# Mutating an antibody Fv against a bacterial carrier domain-containing protein

The starting design is an antibody Fv, a paired heavy and light variable domain, and modelling finds no reliable way for it to sit on its target, a bacterial carrier domain-containing protein. All structures here are generated by a model, and all effects on binding are predicted from them rather than measured.

Target sequence: MDIKEKLAALEDMMELDAGTLTPETLLSDIEEWDSLSALSYVVMMKDDFGKKVTGDVVRGFKTVKDIMDTME

Starting design: VH: EVQLVQSGAEVKKPGESLKISCKGSGYTFEDYLIGWVRQMPGKGLEWMGDIVPLTGFITYSEKFKVQVTISADKSISTAYLQWSSLKASDTAMYYCARAGDGSYRTIYGPLDYWGQGTLVTVSS VL: DIVMTQTPLSLSVTPGQPASISCRSSQSLLRSDGGNYLHWYLQKPGQSPQLLIYKASDRFSGVPDRFSGSGSGTDFTLKISRVEAEDVGVYYCSQNKRSPRTFGQGTKVEIK

Predicted structure:
């Protein structure tokens, strides 16, 4: 996935309009980054990337880029 | 069979601490959101907050954010609701519930299975 | 927070007659997947709440087909085609489109 595709996938997951997120966006500034979004991310990583993401990894995310860097 | 079994009824005095539990069985506990719902006597349902045990994310209703602590111990399939200092106004029935739709991993699911409730009575 | 408003708050029904409960949300409950994240629960006297209908119209496992849900966006309806004695209790609508989850005030259904 390229950068635009990763951003679009995260915007869809959080129900945000296209163009809302940048890699530098702080997750703490996103109300839509919540327990449901985090679960959606874990499922996406398993289903789309074949990766099991741990709670420690998810708790360590600070920016959108931190999430995007795992989406490979 | 999916089950959520809560700890027993509690009678407490104002200022005392309390931790109640919700133990899940019959499914992969850590994969499902567990929420806590308060029902004051004769009143409706109020969502207090939830936890996803797999990720450790906790979401609180703004009303309850500073009044309770939500936690989980996935090694024993148990979620917790805790007060550091109870008030008489905390007298209520407290339910835990799992998010899902009868399948194993439903993102944004309804509260499909509920615990039996824990009655907490706080009186001076 | 998304406010959920139910009408009526109380309903008295002759056995065998239909019943209808309305639920309105302060914001659309429709997500990009096309689903409406509105759910209906029943709390029978002395019992825990139980799921009846999820995503506006899908019956949960074991729920009789006399219960049906409809609606989209901000306006939703729960219908009971023929009310039975076991249907007595308080019905709640709830949303989980956005955190925090919220509930309607409840509709108490009684038998005349």
């Amino acid at each position: 996935m390229d950068i635009k595709e990763k951003l679009a996938a995260l915007e869809d997951m959080m129900e945000l309009d296209a163009g809302t997120l940048t890699p530098e966006t702080l997750l703490s500034d996103i109300e839509e980054w919540d327990s449901l979004s985090a679960l959606s991310y874990v499922v996406m990583m398993k289903d789309d990337f074949g990766k099991k993401v741990t709670g420690d990894v998810v708790r360590g995310f600070k920016t959108v880029k931190d999430i995007m860097d795992t989406m490979e | 069979e999916v089950q959520l079994v809560q700890s027993g009824a509690e009678v407490k005095k104002p200022g005392e601490s309390l931790k109640i539990s919700c133990k899940g069985s019959g499914y992969t506990f850590e994969d499902y959101l567990i929420g806590w719902v308060r029902q004051m006597p004769g009143k409706g349902l109020e969502w207090m907050g939830d936890i996803v045990p797999l990720t450790g994310f906790i979401t609180y209703s703004e009303k309850f954010k500073v009044q309770v602590t939500i936690s989980a111990d996935k090694s024993i399939s148990t979620a917790y609701l805790q007060w550091s200092s109870l008030k008489a106004s905390d007298t209520a029935m407290y339910y835990c519930a799992r998010a899902g739709d009868g399948s194993y991993r439903t993102i944004y699911g309804p509260l499909d299975y509920w615990g039996q409730g824990t009655l907490v009575t706080v009186s001076s | 927070d998304i406010v959920m408003t139910q009408t009526p708050l109380s309903l008295s029904v002759t056995p065998g007659q239909p019943a209808s409960i309305s639920c309105r949300s302060s914001q659309s409950l429709l997500r990009s997947d096309g689903g409406n994240y509105l759910h209906w629960y029943l709390q029978k006297p002395g019992q825990s709440p139980q799921l009846l209908i999820y995503k506006a119209s899908d019956r949960f496992s074991g729920v009789p087909d006399r219960f049906s849900g409809s609606g989209s966006g901000t306006d939703f309806t729960l219908k009971i085609s023929r009310v039975e004695a076991e249907d007595v209790g308080v019905y709640y609508c709830s949303q989980n489109k956005r955190s925090p989850r919220t509930f309607g005030q409840g509709t108490k259904v009684e038998i005349k």

Binder residues are labelled heavy or light, and numbering runs sequentially along each chain instead of following an antibody scheme. Each mutant is made from the best design so far and compared with it.

## 1. Heavy L54I

Heavy L54I performs about the same as the starting design in silico. The mutation moves the branch point of a hydrophobic side chain in CDR-H2 without changing its size. Neither version settles into a dependable pose, so there are no contacts to compare, and leucine stays.

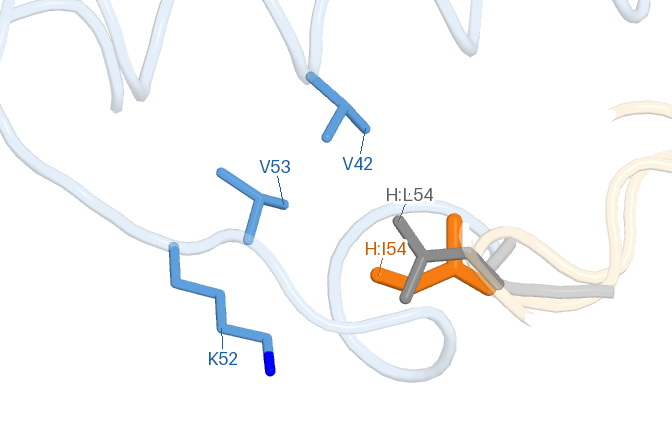
Heavy L54I near target V42, K52 and V53, with the old side chain in gray, the new one in orange and the target's residues in blue. Each close-up shows one of several predicted models, with close polar atoms joined by dashes; the text counts only contacts that most of the models share.

## 2. Light R98Q

The calculation disfavors light R98Q. Glutamine keeps this CDR-L3 position polar but removes its positive charge, which could matter against a target so rich in acidic residues. With the placement of the Fv uncertain before and after, no contact can confirm that idea. The starting design is retained.

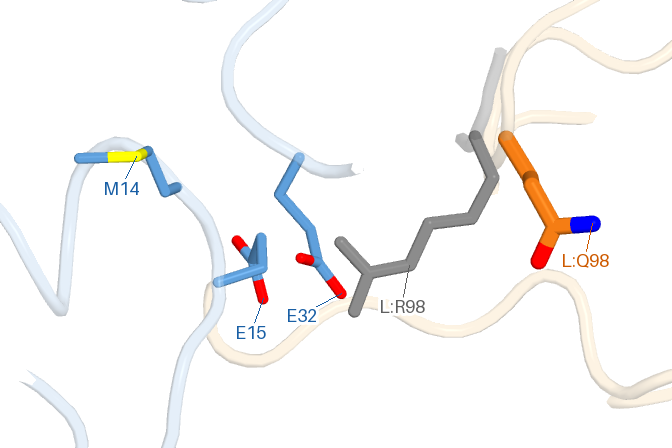
Light R98Q, shown with target M14, E15 and E32.

## 3. Heavy T55V

Heavy T55V outperforms the starting design in silico. The Fv now has a credible pose, in which the new valine in CDR-H2 rests against target V42 and T54.

Threonine and valine have nearly the same shape, differing by a hydroxyl in place of a methyl group. A plausible reading is that this patch of the target suits a fully nonpolar side chain, since burying a hydroxyl is costly unless it finds a partner. The mutation is carried forward.

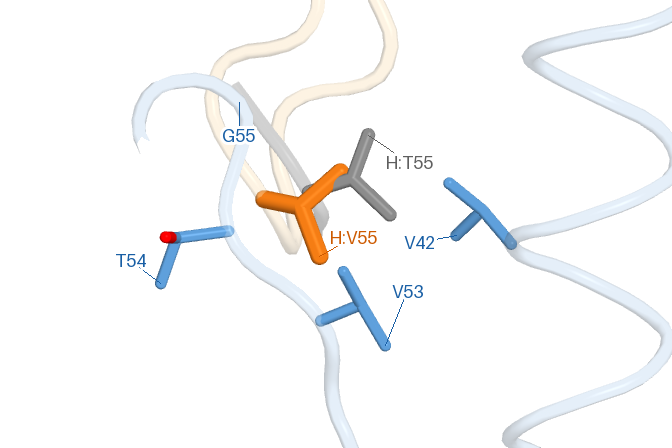
Heavy T55V among target V42, V53, T54 and G55, with the old binder laid onto the new pose.

## 4. Heavy L54E/A99D

Heavy L54E/A99D is predicted to stabilize the complex relative to the best design so far. Heavy L54 only grazes target K52, whereas the glutamate forms a salt bridge with that lysine and also lies against target V42. In CDR-H3, heavy A99 has no consistent contact, and the aspartate just brushes target L36. Elsewhere, heavy L33 gains packing against target S35 and L36, while heavy F57 leaves target V58.

Glutamate seems well matched to its site, offering a charged tip to the lysine and a short hydrocarbon stem to the valine. The mutations arrive together, however, so neither can take the credit alone. Both are kept.

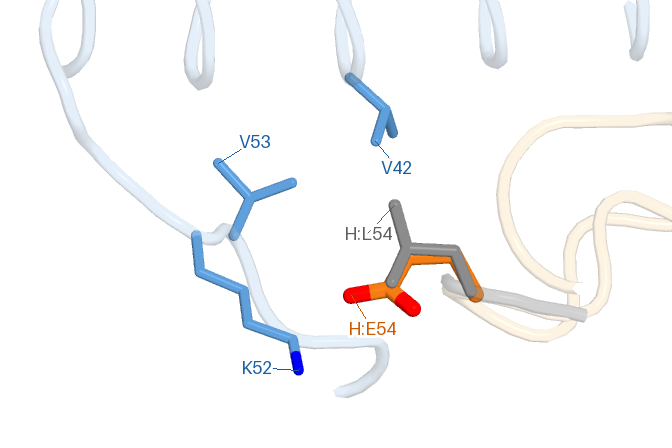
Heavy L54E beside target V42, K52 and V53, with the old binder superimposed on the new pose.

## 5. Light Y37S

Light Y37S is favored by the calculation. Neither the tyrosine nor the serine at this CDR-L1 position holds a lasting contact with the target. In CDR-H3, heavy Y104 loses a hydrogen bond to target D48, and heavy Y108 comes away from target L36.

These losses do not explain the gain. Removing a bulky ring may give neighboring loops room to settle, but that is conjecture. The serine joins heavy L54E/T55V/A99D in the best design so far.

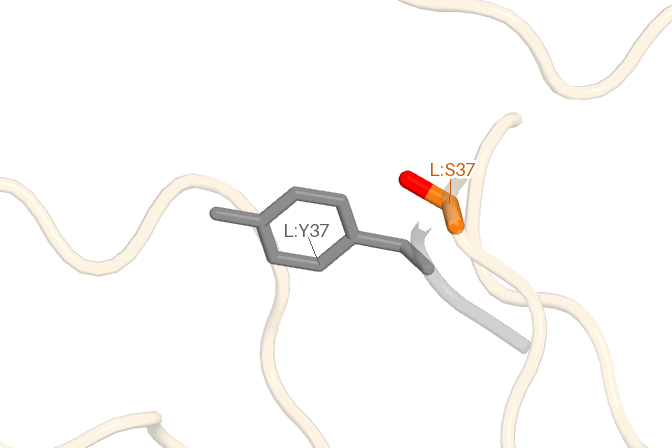
Light Y37S, with no target residue near enough to be drawn.

## 6. Heavy R105G

Heavy R105G underperforms the best design so far in silico. The arginine reaches from CDR-H3 to form a salt bridge with target D48, and glycine, having no side chain, offers nothing in its place. Heavy Y104 picks up packing against target M44, apparently too little to compensate. The lost charge pair is a likely cause, although glycine may also loosen the loop. Arginine stays.

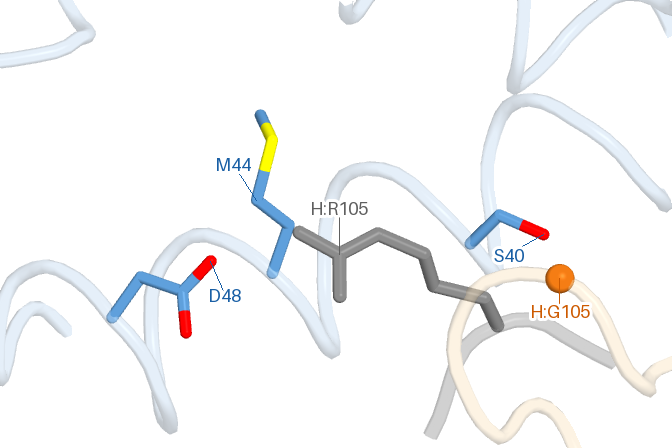
Heavy R105G, shown with target S40, M44 and D48.

## 7. Heavy Y32R/F57L

Heavy Y32R/F57L is predicted to destabilize the complex greatly. Heavy position 32, in CDR-H1, only skims target L39 with either side chain. In CDR-H2, the ring of heavy F57 spreads across target W33, D34, S35 and A38, of which leucine keeps only S35 and A38.

Heavy T59 also loses its backbone hydrogen bond to target S35, heavy R105 trades target D48 for D12 as its salt-bridge partner, and heavy Y104 settles against target S40 and M44. The reduced coverage at heavy 57 is a reasonable suspect, but this mutant cannot separate it from the effect of the new arginine. Neither mutation is kept.

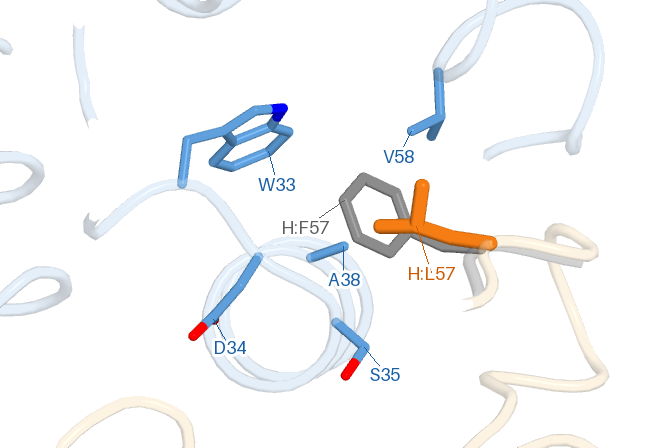
Heavy F57L against target W33, D34, S35, A38 and V58.

## 8. Heavy F57I

The calculation strongly disfavors heavy F57I. Isoleucine holds on to target S35 and A38 and reaches V58, but like leucine it gives up W33 and D34. The backbone hydrogen bond from heavy T59 to target S35 disappears again, and a new salt bridge between heavy E30 and target K52 does not rescue the design.

This time the phenylalanine is the only residue changed. Hydrophobicity alone appears insufficient here, perhaps because a branched side chain cannot cover the target loop as a flat ring does. The mutant is dropped.

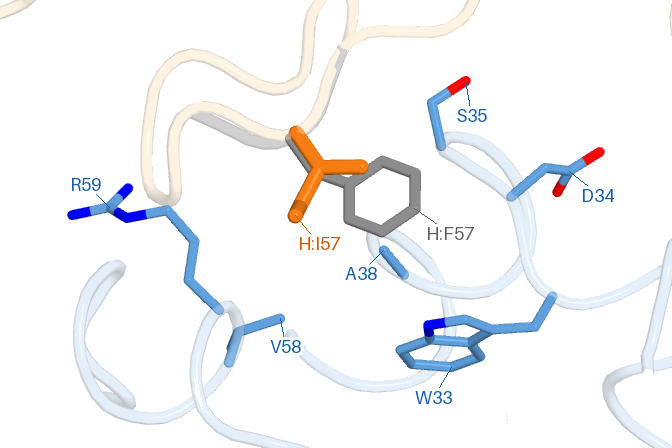
Heavy F57I with target W33, D34, S35, A38, V58 and R59.

## 9. Light R31K

Light R31K leaves the predicted stability essentially unchanged. Arginine and lysine at this CDR-L1 position both lie against target E15. Each is long, flexible and positively charged, so the contact does not seem to need arginine's particular head group. The best design so far keeps its arginine.

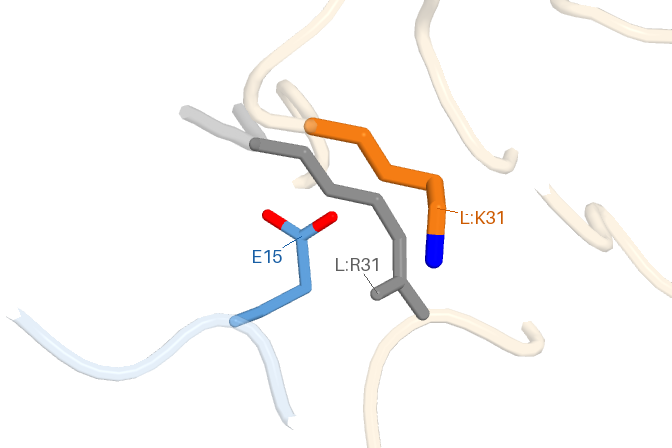
Light R31K next to target E15.

## 10. Heavy E30K/light R98S

Heavy E30K/light R98S underperforms in silico. Heavy position 30, in CDR-H1, has no persistent target contact with either charge. Light R98 forms a salt bridge with target E31, which the short, neutral serine cannot replace. Meanwhile heavy I107 gains a contact with target E15.

Loss of the salt bridge is the simplest explanation, and it agrees with the earlier result for light R98Q, which also removes the charge. A contribution from the charge reversal at heavy 30 cannot be excluded. Both mutations are discarded.

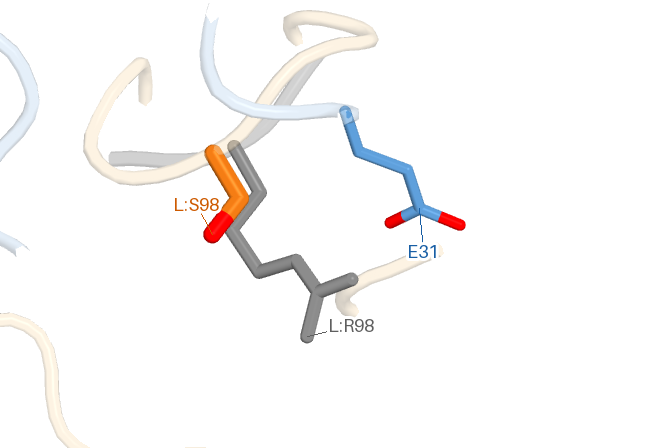
Light R98S next to target E31.

## 11. Heavy F57N

Heavy F57N underperforms in silico by a wide margin. Asparagine retains only the contact with target A38, leaving W33, D34 and S35 without the packing that the ring supplies. Leucine, isoleucine and asparagine differ in shape and polarity, yet all lose target W33 and D34, which suggests that the breadth of the aromatic ring is what counts. Phenylalanine remains.

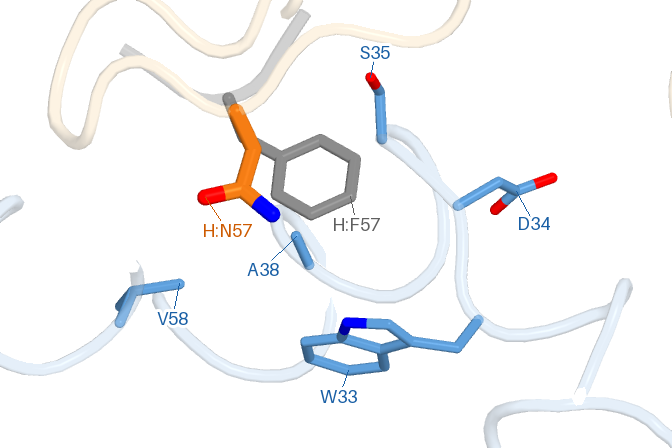
Heavy F57N, shown with target W33, D34, S35, A38 and V58.

## 12. Heavy D50S

Heavy D50S is predicted to destabilize the complex. The aspartate in CDR-H2 hydrogen-bonds to target S35, while the shorter serine hardly reaches it. Heavy T59 loses its backbone hydrogen bond to the same residue and gains packing against target D34. Heavy Y104 adds a contact with target M44 and a hydrogen bond to D48.

A carboxylate is a good acceptor for a serine hydroxyl, and the polar network around target S35 appears to be worth more than the contacts gained. Aspartate is retained.

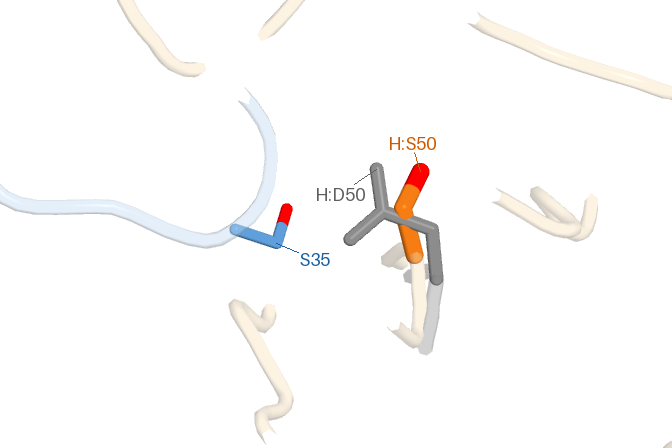
Heavy D50S beside target S35.

## 13. Light S32N

The calculation is about indifferent to light S32N. The serine in CDR-L1 holds target E15 through a backbone hydrogen bond and a further hydrogen bond. Asparagine preserves the backbone bond and replaces the other with packing. Heavy Y104 also comes against target S40 and M44 and hydrogen-bonds to D48, with no net benefit. The swap may be tolerated because the backbone interaction survives it. Serine stays.

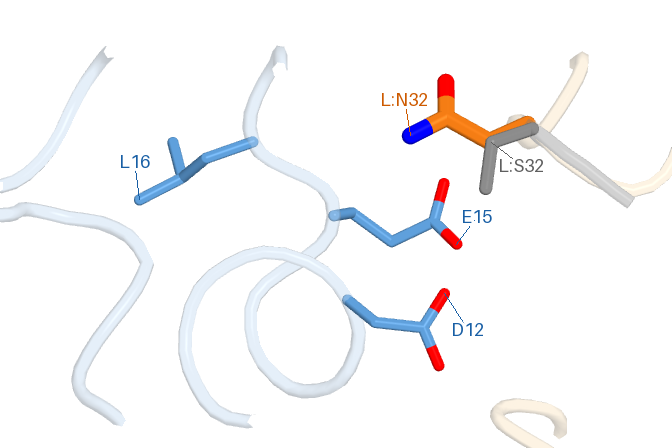
Light S32N near target D12, E15 and L16.

## 14. Heavy V55F

Heavy V55F is strongly disfavored by the calculation. In the best design so far, the valine nestles among target V42, V53, G55 and V58. Phenylalanine keeps V42 and G55 but exchanges V53 and V58 for L39 and T54, and makes a backbone hydrogen bond to target R59. Nearby, heavy F57 loses target W33. Heavy T59 gains a contact with target D34, and light R98 a hydrogen bond to the backbone of target E15.

The ring is probably too large for the space that valine fills, and accommodating it seems to disturb the rest of CDR-H2. The mutation is not kept.

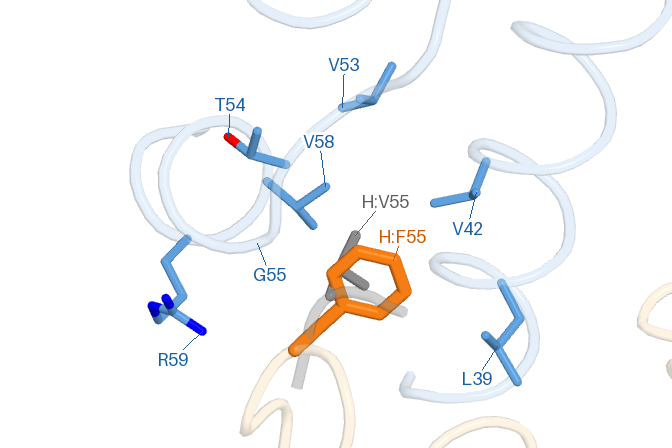
Heavy V55F among target L39, V42, V53, T54, G55, V58 and R59.

## 15. Heavy V55T/T106V

A large destabilization of the complex is predicted for heavy V55T/T106V. Back at heavy 55, threonine touches target G55 and V58 and makes a backbone hydrogen bond to R59, but loses V42 and V53. In CDR-H3, heavy T106 lightly brushes target L36, L39 and S40, and valine brushes only S40. The backbone hydrogen bond between heavy T59 and target S35 is lost as well.

Heavy T106V may share the blame, but the result mirrors the gain from heavy T55V alone and supports a preference for a small nonpolar side chain there. Both mutations are set aside.

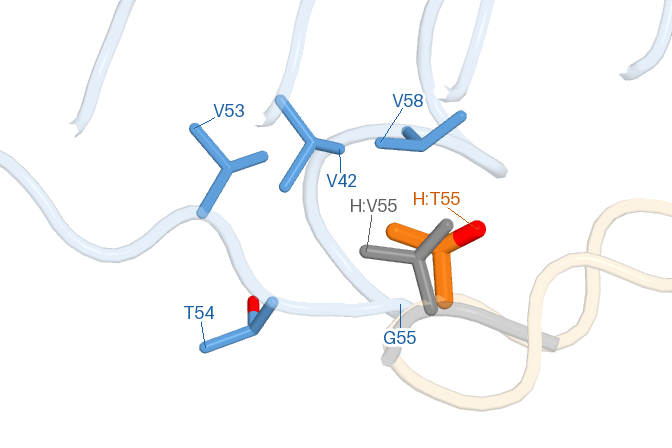
Heavy V55T with target V42, V53, T54, G55 and V58.

## 16. Heavy L33M/Y104F

The calculation disfavors heavy L33M/Y104F. Methionine in CDR-H1 meets target S35, L36 and L39, just as leucine does. In CDR-H3, heavy Y104 has a marginal contact with target V43, and phenylalanine has none that persists. Heavy Y108 regains target L36, and light R98 adds hydrogen bonds to the backbone of target M14 and E15.

The contacts offer no clear explanation. Methionine's greater flexibility or the missing tyrosine hydroxyl could be responsible, and neither mutation is carried forward.

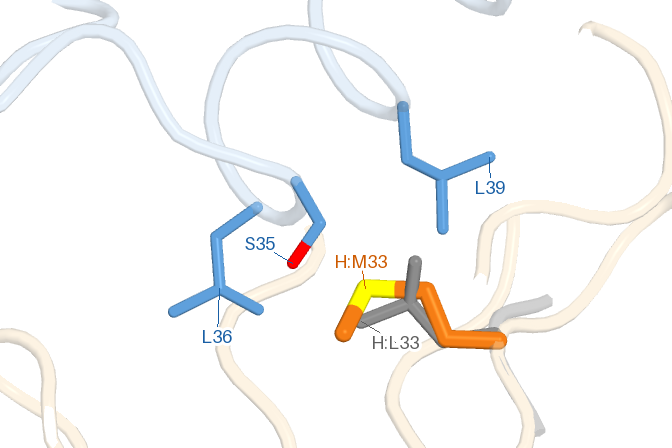
Heavy L33M against target S35, L36 and L39.

## 17. Heavy L33H

Heavy L33H severely underperforms in silico. Histidine keeps target L39 but loses S35 and L36, and the Fv shifts on the target. Target S35 is deprived of its hydrogen bond with heavy D50 and its packing with heavy V52, while heavy V55 parts from target G55. In the new pose, heavy F57 meets target L39, heavy T59 leans on target S35, and light S99 hydrogen-bonds to that serine.

A rigid, polar ring seems to fit poorly against this largely hydrophobic stretch of helix, with consequences that spread into CDR-H2. Leucine is retained.

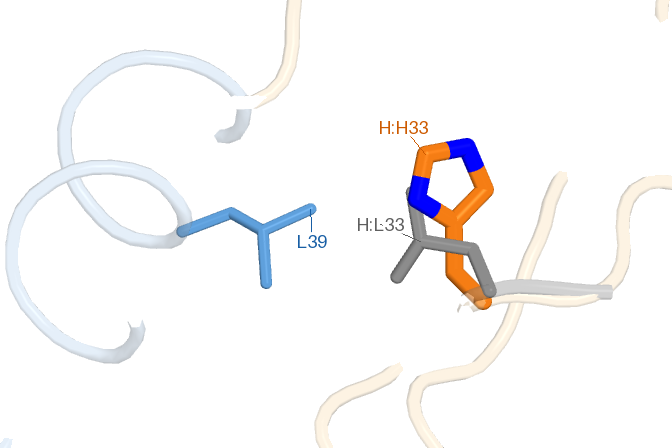
Heavy L33H near target L39, with the old binder laid onto the new pose.

## 18. Heavy R105L

Heavy R105L is predicted to destabilize the complex. The salt bridge to target D48 disappears, and leucine finds no stable contact of its own. Since both glycine and a sizeable hydrophobic residue fall short here, the missing charge and reach are a better explanation than loop flexibility alone. Arginine stays.

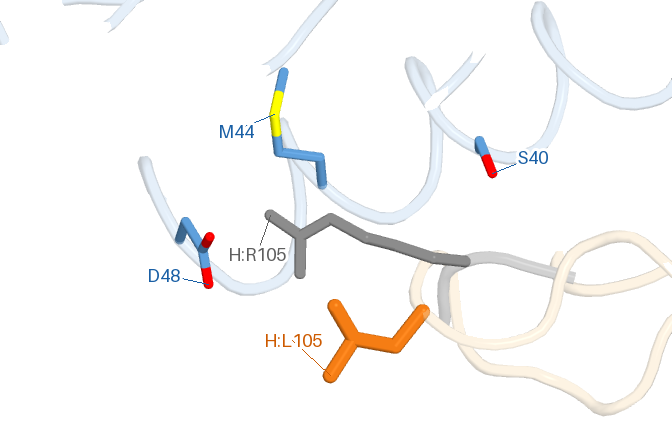
Heavy R105L, shown with target S40, M44 and D48.

## The resulting design

The best design overall is mutant 5, which carries heavy L54E/T55V/A99D and light Y37S. It far outperforms the starting design in silico, and its interface is predicted with moderate confidence.

Final design: VH: EVQLVQSGAEVKKPGESLKISCKGSGYTFEDYLIGWVRQMPGKGLEWMGDIVPEVGFITYSEKFKVQVTISADKSISTAYLQWSSLKASDTAMYYCARDGDGSYRTIYGPLDYWGQGTLVTVSS VL: DIVMTQTPLSLSVTPGQPASISCRSSQSLLRSDGGNSLHWYLQKPGQSPQLLIYKASDRFSGVPDRFSGSGSGTDFTLKISRVEAEDVGVYYCSQNKRSPRTFGQGTKVEIK

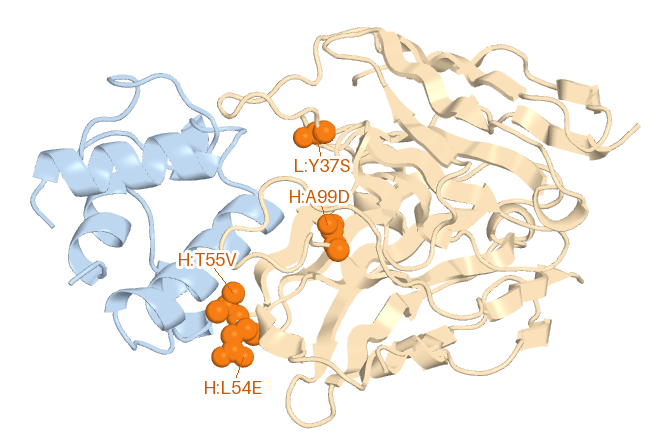
The whole final complex, with the target in pale blue, the binder in pale orange and the side chains that differ from the start as orange spheres.

## What this target wants from a binder

The predictions favor an interface built on CDR-H2 and heavy L33, where side-chain shape matters as much as hydrophobicity. Heavy 57 does best with an aromatic ring spanning target W33, D34, S35 and A38. Heavy 55 calls for a compact nonpolar residue such as valine among target V42, V53, G55 and V58. Leucine suits heavy 33, against target S35, L36 and L39, with heavy V52 packing alongside. Within this patch, target S35 takes hydrogen bonds from heavy D50 and T59.

Around that core, the predictions favor complementary charges: heavy R105 with target D48, light R98 with target E31, and heavy E54 with target K52, although the glutamate is tested only together with heavy A99D. The model also pairs heavy D31 with target K46, a contact no mutant probes. Light 31 and 32, beside target E15, tolerate conservative swaps, and serine is preferred to tyrosine at light 37 for reasons the contacts do not reveal.

The changes to avoid, by these calculations, are replacing the ring at heavy 57 with a smaller side chain, adding bulk or polarity at heavy 55, putting a polar ring at heavy 33, trimming the aspartate at heavy 50, and removing the arginines that form salt bridges. New contacts elsewhere are not predicted to make up for those losses.